Mutating a nanobody against a streptococcal DUF1542 domain

The starting design is a 126-residue nanobody modelled against a largely helical stretch of a DUF1542 domain-containing protein from Streptococcus. All structures and binding outcomes here are computer predictions, not measurements.

Target: IGEIDKVSATATANANAKQELQTKAQEKKAELARVEHLTTEELNEANRKVDEALRKAEGEVDKAKDQTAVD

Starting design: QVQLQESGGGLVQAGGSLTLSCAVSGLKFDVYDFGWFRQAPGKEREFVAAIRGIGGSTYYTDSVKGRFTISRDNAKNTVFLQMNSLKPEDTAVYYCAAVAWIPNLEYMPKSEYDYWGQGTQVTVSS

In silico complex, binder last:
Amino acid sequence: IGEIDKVSATATANANAKQELQTKAQEKKAELARVEHLTTEELNEANRKVDEALRKAEGEVDKAKDQTAVD
Amino acid sequence: QVQLQESGGGLVQAGGSLTLSCAVSGLKFDVYDFGWFRQAPGKEREFVAAIRGIGGSTYYTDSVKGRFTISRDNAKNTVFLQMNSLKPEDTAVYYCAAVAWIPNLEYMPKSEYDYWGQGTQVTVSS
Repeated sequence: IGEIDKVSATATANANAKQELQTKAQEKKAELARVEHLTTEELNEANRKVDEALRKAEGEVDKAKDQTAVD
Repeated sequence: QVQLQESGGGLVQAGGSLTLSCAVSGLKFDVYDFGWFRQAPGKEREFVAAIRGIGGSTYYTDSVKGRFTISRDNAKNTVFLQMNSLKPEDTAVYYCAAVAWIPNLEYMPKSEYDYWGQGTQVTVSS
């Protein structure tokens, strides 16, 4: 029971961490859309970089989950 | 090709001041996040300070709060680190780093930065 609760709490914490990252990425993109003097091409590139950073950060969350499970 | 070039390092007496500069080219400076890191001999590279591209929010490691100030000049595409009240433990190679976005600027400094400068040596004598 305690082991099941610990594993379930870890999975929930990781899902919450990913949701927080996704929310921050949406906020960053909204922020970028308000920057004056960006061309359409510059904005598209910045949005791609935000998506790249999001995927990298979500991958770090997954690595922490895997390391915890191995322990 | 993205380039970051630090300058302004040198030898300074304890209690003294230095200003480091990081000239940046090859990216859209206004929207990039920047950080300063340092590495003393035999130690891991550690976070010093960071500044957001948009909004200009700043974050500092505890050991430099109140002594160091990070800033940026969008007209010159340059990031600065003003270092006051320097101590011998501030001796290190200082690196600037850049990334389009760091989700948690204060928490994920080195592995999340895409571009790095060559470093500039700061030596603080007692």

Residues are numbered sequentially along each chain, not by an antibody scheme. In the binder's CDR3 loop, W101 lies against target K24, A25, K28, V50, A53 and L54. Binder A100 meets target K49, P103 meets target L21, and D114 forms a salt bridge with target K56. In CDR1, binder K28 rests on target L38 and E42, and V31 on target L32 and V35. CDR2 contributes I54, against target E31 and V35. Every mutation is in the binder, and each variant is made from and compared with the running best, initially this design.

1. What does Y32G/Y115T, in CDR1 and CDR3, do to the starting design? Result: Predicted binding is reduced, and the variant has no reliable pose. Binder Y32 has no stable target contact and Y115 only grazes target K49, so lost contacts explain little. Removing two aromatic rings may leave the loops less well supported.

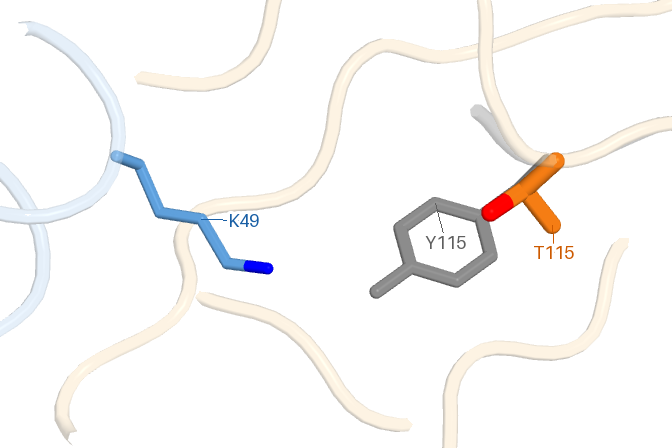
Y115T near target K49, overlaid on the earlier pose, with the old side chain gray, the new one orange and target residues blue. Here and below, any dashes link polar atoms that lie close in one sampled model; the text follows the consensus of the predictions, so the two can differ.

2. How does D33Q/I54W, in CDR1 and CDR2, fare? Result: It is predicted to weaken binding greatly. Binder D33 only brushes target K28, whereas I54 sits against target E31 and V35. Tryptophan may be too bulky there, but no dependable pose emerges to show it.

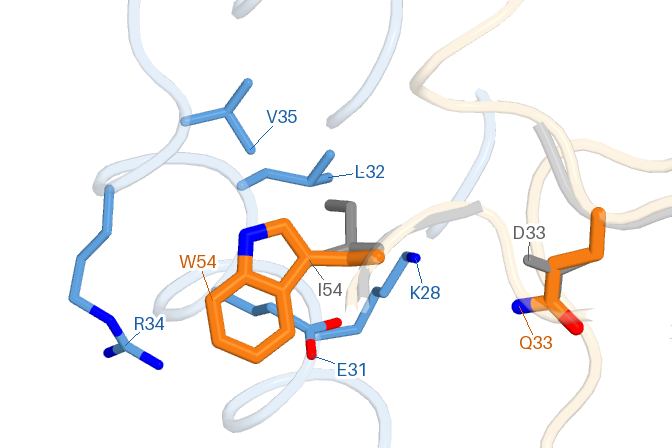
I54W and D33Q on the earlier pose, with target K28, E31, L32, R34 and V35.

3. What follows from W101Y/D114A, both in CDR3? Result: Predicted binding falls sharply, with no clear placement on the target. Tyrosine offers a smaller, more polar ring to the mostly nonpolar surface under W101, and alanine cannot keep the salt bridge to target K56. Either could be responsible.

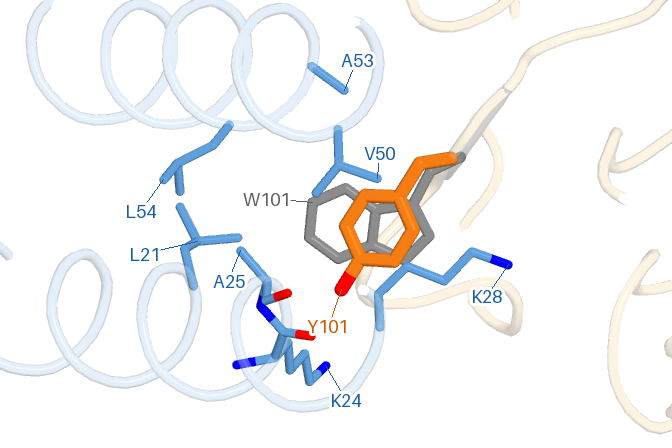
W101Y on the earlier pose, among target L21, K24, A25, K28, V50, A53 and L54.

4. And D33N/W101Y? Result: Predicted binding is greatly reduced, and the pose is uncertain. Binder D114 is intact this time, which casts suspicion on replacing the tryptophan. However, D33N also removes a negative charge near target K28.

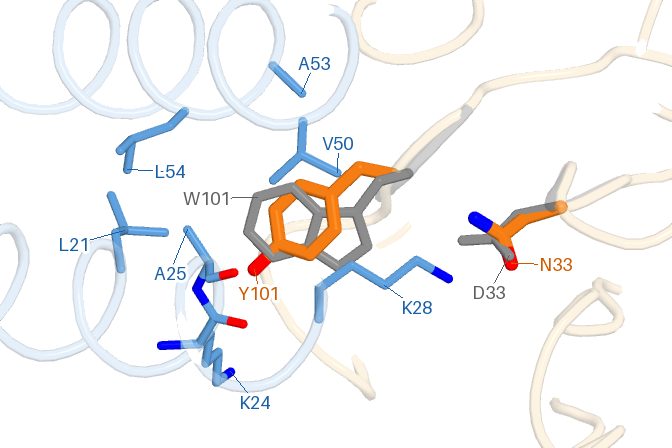
W101Y and D33N on the earlier pose, with target K24, A25, K28, V50 and their neighbours.

5. What is the effect of Y32F/D114S? Result: The pair is predicted to weaken binding severely, leaving no trustworthy pose. Y32F removes only a hydroxyl from a residue with no lasting target contact. The likelier cause is D114S, since serine is polar but has no charge to pair with target K56.

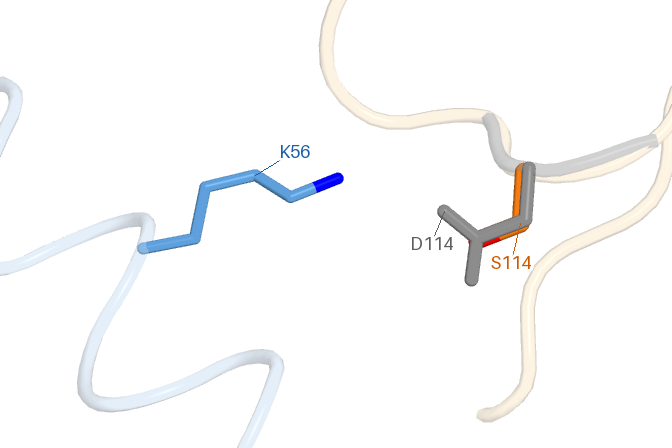
D114S on the earlier pose, beside target K56.

6. How does the CDR3 pair S111G/D114A compare? Result: Predicted binding drops steeply, and the binder has no settled position. Binder S111 makes only glancing contact with target K56, while D114 pairs with its charge. Losing that salt bridge is again a plausible cause, and glycine may also loosen the loop.

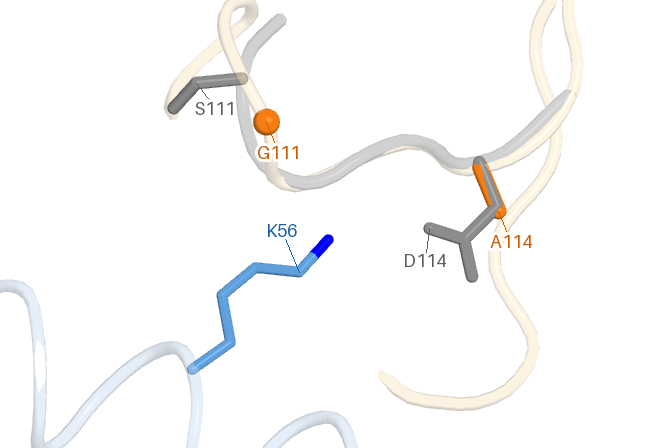
D114A and S111G on the earlier pose, beside target K56.

7. What happens with Y32V/M108L, in CDR1 and CDR3? Result: Predicted binding is much reduced, with no reliable pose. Neither original residue touches the target consistently, so the contacts do not explain this result.

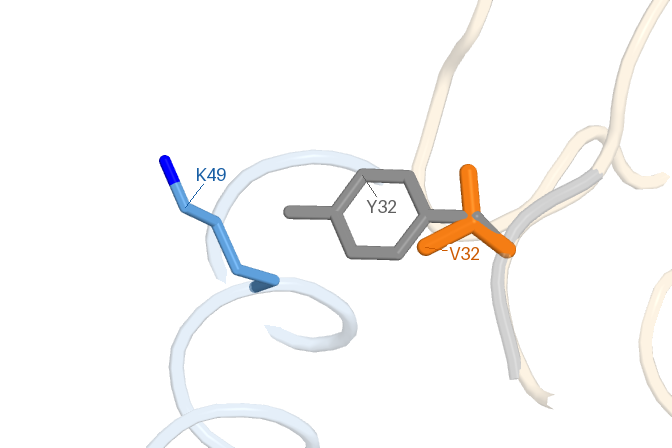
Y32V on the earlier pose, near target K49.

8. What does K28R/P103Y, in the same two loops, bring? Result: It is predicted to weaken binding greatly, and the placement becomes uncertain. Arginine keeps the positive charge that binder K28 holds near target L38 and E42. Tyrosine is the more drastic substitution, replacing a compact, backbone-stiffening proline against target L21 with a large ring.

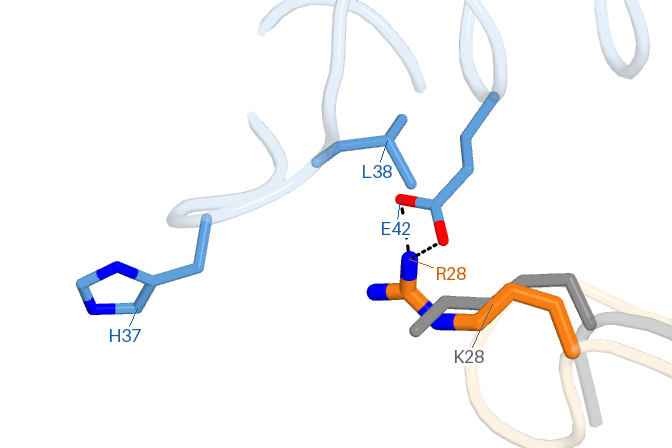
Binder K28R with target H37, L38 and E42.

9. How does K28A/W101Y do? Result: Predicted binding is far weaker, without a dependable pose. Alanine probably cannot reach target L38 and E42 as lysine does. W101Y also reappears, suggesting that tyrosine fills the space between the target's helices poorly, though it is never tested alone.

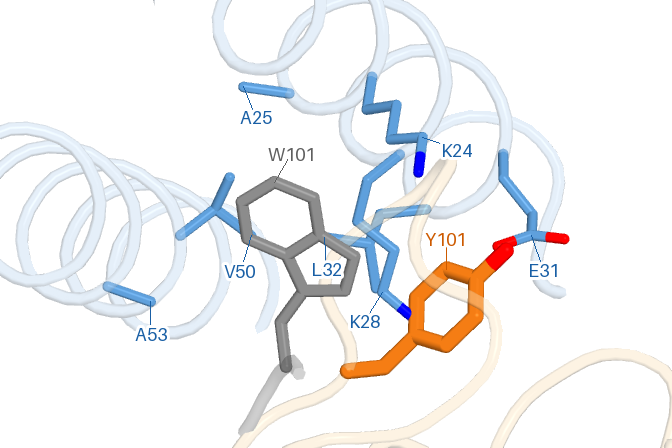
W101Y on the earlier pose, with target K24, A25, K28, E31, L32, V50 and A53.

10. What comes of A100V/E112Y, both in CDR3? Result: Predicted binding is improved, and this variant becomes the running best. Binder V100 keeps the contact with target K49 and reaches A46 too. Where binder E112 only grazed target K56 and E60, Y112 rests on target A57. Extra nonpolar contact and removal of an acid near E60 may both help, although binder D114 now lies close to the like charge of target E52.

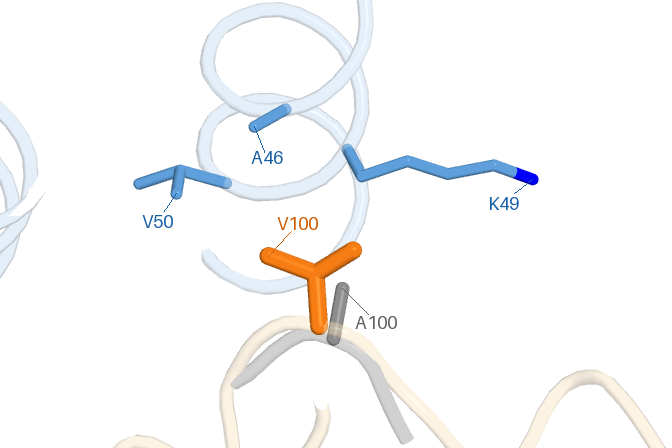
A100V with target A46, K49 and V50.

11. How does the running best respond to P103G/D114V? Result: Predicted binding is greatly reduced, with no clear pose. In the running best, binder P103 lies on target A53 and A57, and D114 forms salt bridges with target K49 and K56. Glycine gives up packing and rigidity. Valine removes the acid near target E52, but forfeits the salt bridges.

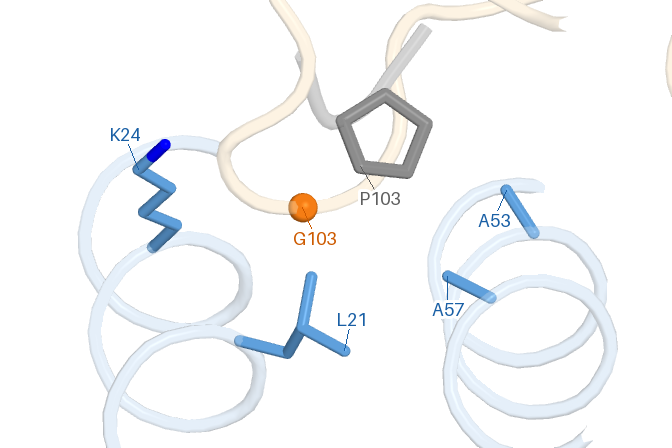
P103G on the earlier pose, with target L21, K24, A53 and A57.

12. What about W101L/Y115L? Result: These mutations are predicted to weaken binding greatly. Binder L101 keeps target A25 and K28 but loses K24, V50, A53 and L54, while position 115 loses its faint contact with target K49. The pose shifts, separating binder V31 from target V35, V100 from target A46, and D114 from its salt bridge with target K49. Leucine appears too small to span the helices as tryptophan does.

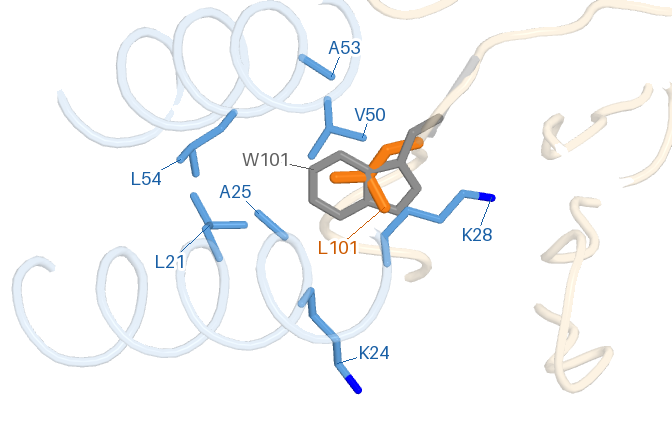
W101L among target L21, K24, A25, K28, V50, A53 and L54.

13. What does K28V/Y115Q do? Result: It is predicted to strengthen binding, and both mutations join the running best. Binder K28 had a salt bridge with target E42; V28 gives this up but lies against both L38 and E42. Binder D30 gains a hydrogen bond to target H37, while Q115 makes no stable contact. A compact nonpolar side chain may seat CDR1 better on this target loop, though the two mutations are not separated.

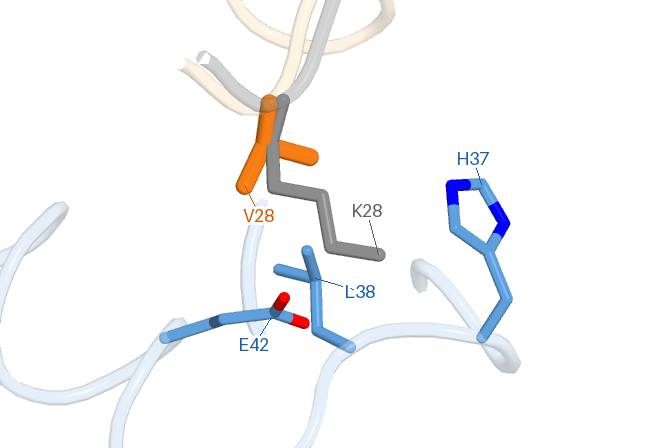
Binder K28V with target H37, L38 and E42.

14. How does Y32I/Y113F fare? Result: Predicted binding is improved, making this the running best. Binder Y32 only skimmed target K49, and neither I32 nor either residue at 113 contacts the target steadily. The contacts do not account for the gain, which might arise from packing within the binder.

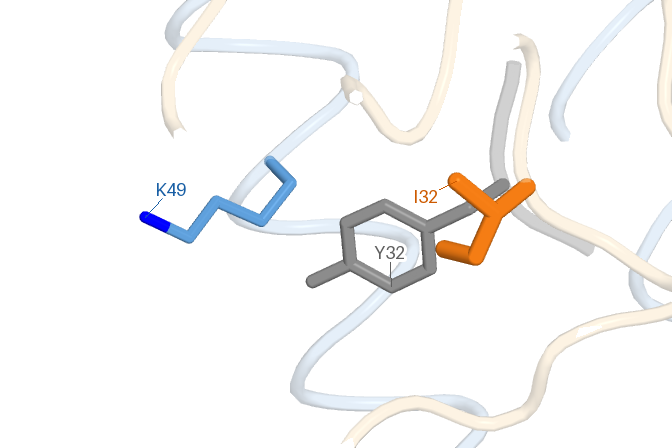
Y32I near target K49.

15. What follows from P103S/Y107F, both in CDR3? Result: Predicted binding falls a long way, and no reliable pose remains. Binder Y107 lies against target E60 and hydrogen-bonds to it, presumably through the hydroxyl that phenylalanine lacks. Serine also replaces proline's nonpolar ring over target A53 and A57. Both losses may matter.

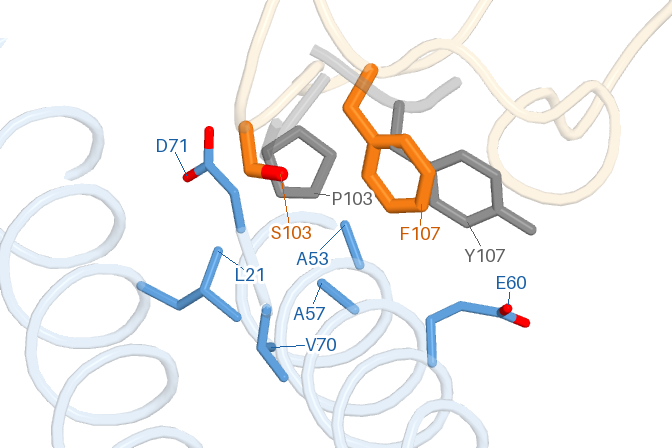
P103S and Y107F with target L21, A53, A57, E60, V70 and D71.

16. And D30K/P103M? Result: The variant is predicted to weaken binding severely, with an uncertain pose. Lysine reverses the charge of the binder residue that hydrogen-bonds to target H37. Methionine remains nonpolar for target A53 and A57, but is longer than proline and cannot restrain the backbone in the same way.

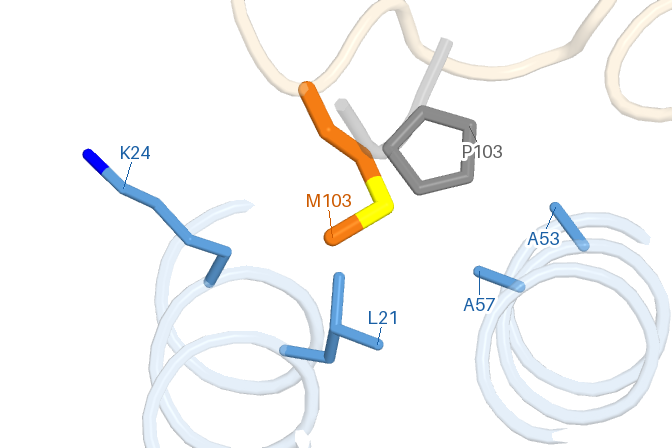
P103M with target L21, K24, A53 and A57.

17. What is the effect of W101Y/Y112G? Result: Predicted binding is greatly reduced, with no convincing placement. Binder Y112 covers target K56, A57 and E60 in the running best, and glycine has no side chain to do so. Shrinking W101 as well probably undermines both aromatic contacts at once.

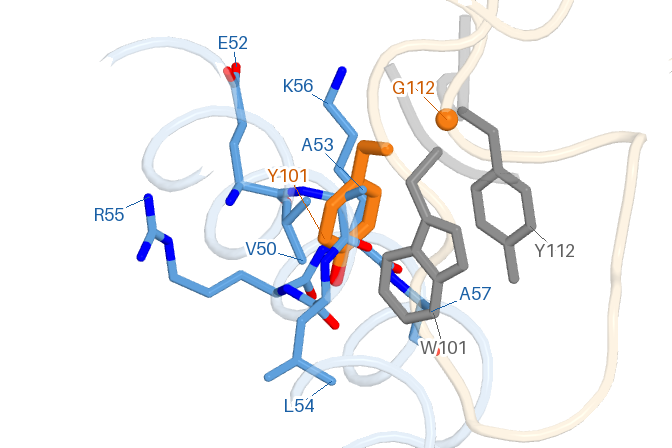
W101Y and Y112G on the earlier pose, with target V50, A53, L54, K56, A57 and their neighbours.

18. How does S111G/Y112G compare? Result: Predicted binding is far weaker, and the pose is unresolved. Binder S111 hydrogen-bonds to target K56 through the backbone, which glycine could in principle preserve. Losing the Y112 ring, and the flexibility of adjacent glycines, are likelier explanations.

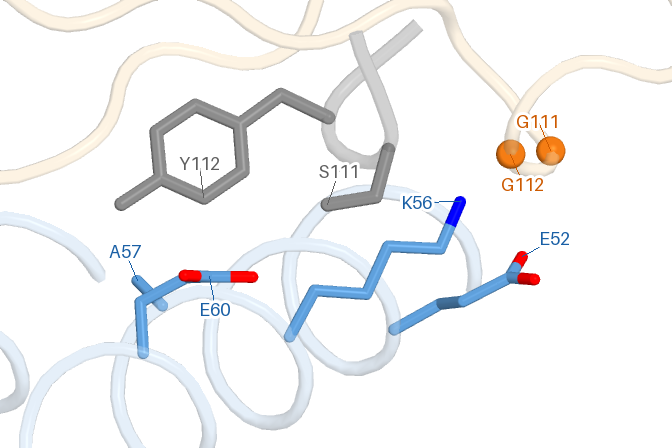
Y112G and S111G on the earlier pose, with target E52, K56, A57 and E60.

19. What does P103W/S111N do? Result: It is predicted to weaken binding greatly, leaving no dependable pose. Tryptophan may overfill proline's place against target A53 and A57, and asparagine could disturb the backbone hydrogen bond to target K56.

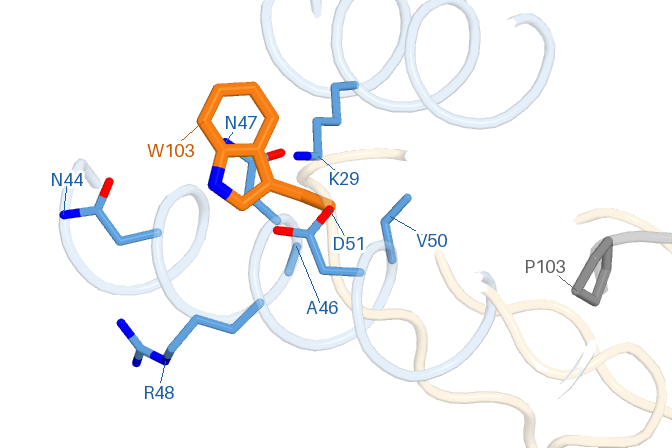
P103W on the earlier pose, with target K29, N44, A46, N47, R48, V50 and D51.

The overall best is variant 14, carrying K28V/Y32I/A100V/E112Y/Y113F/Y115Q. Its predicted binding is greatly improved over the start, and its interface is modelled with confidence.

Final design: QVQLQESGGGLVQAGGSLTLSCAVSGLVFDVIDFGWFRQAPGKEREFVAAIRGIGGSTYYTDSVKGRFTISRDNAKNTVFLQMNSLKPEDTAVYYCAAVVWIPNLEYMPKSYFDQWGQGTQVTVSS

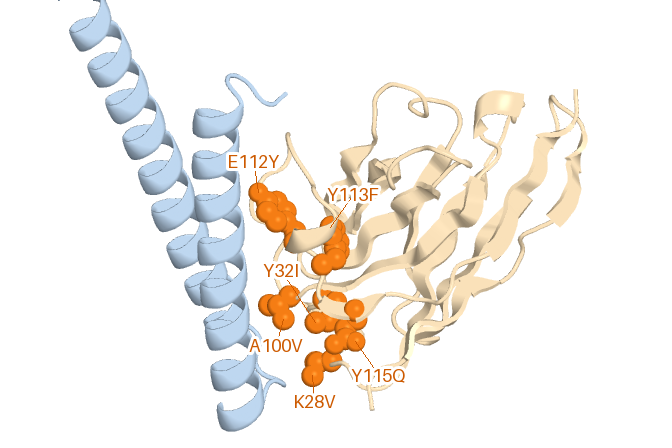
The final complex, with the target pale blue, the binder pale orange and side chains that differ from the start as orange spheres.

Since mutations always come in pairs, what this target wants at each position is an inference. The predictions favor a CDR3 built around W101, whose broad ring spans target K24, A25, K28, V50, A53 and L54. Beside it they favor a small branched valine at binder 100 for target A46 and K49, and a compact, rigid proline at 103 for target A53 and A57. They also favor an acid at binder 114 to pair with target K49 and K56, despite nearby E52. Binder Y112 supplies a ring across target K56, A57 and E60, supported by hydrogen bonds from Y107 to target E60 and from S111 to target K56.

Toward the target's loop, the favored binder residues are nonpolar V28 against target L38 and E42, V31 against target L32 and V35, and I54 against target E31, with D30 hydrogen-bonding to target H37. Binder I32, F113 and Q115 accompany predicted gains without steady target contact. The predictions argue against shrinking W101, replacing P103, neutralizing D114 or putting glycine at 111 or 112, since every variant with such a mutation has much weaker predicted binding.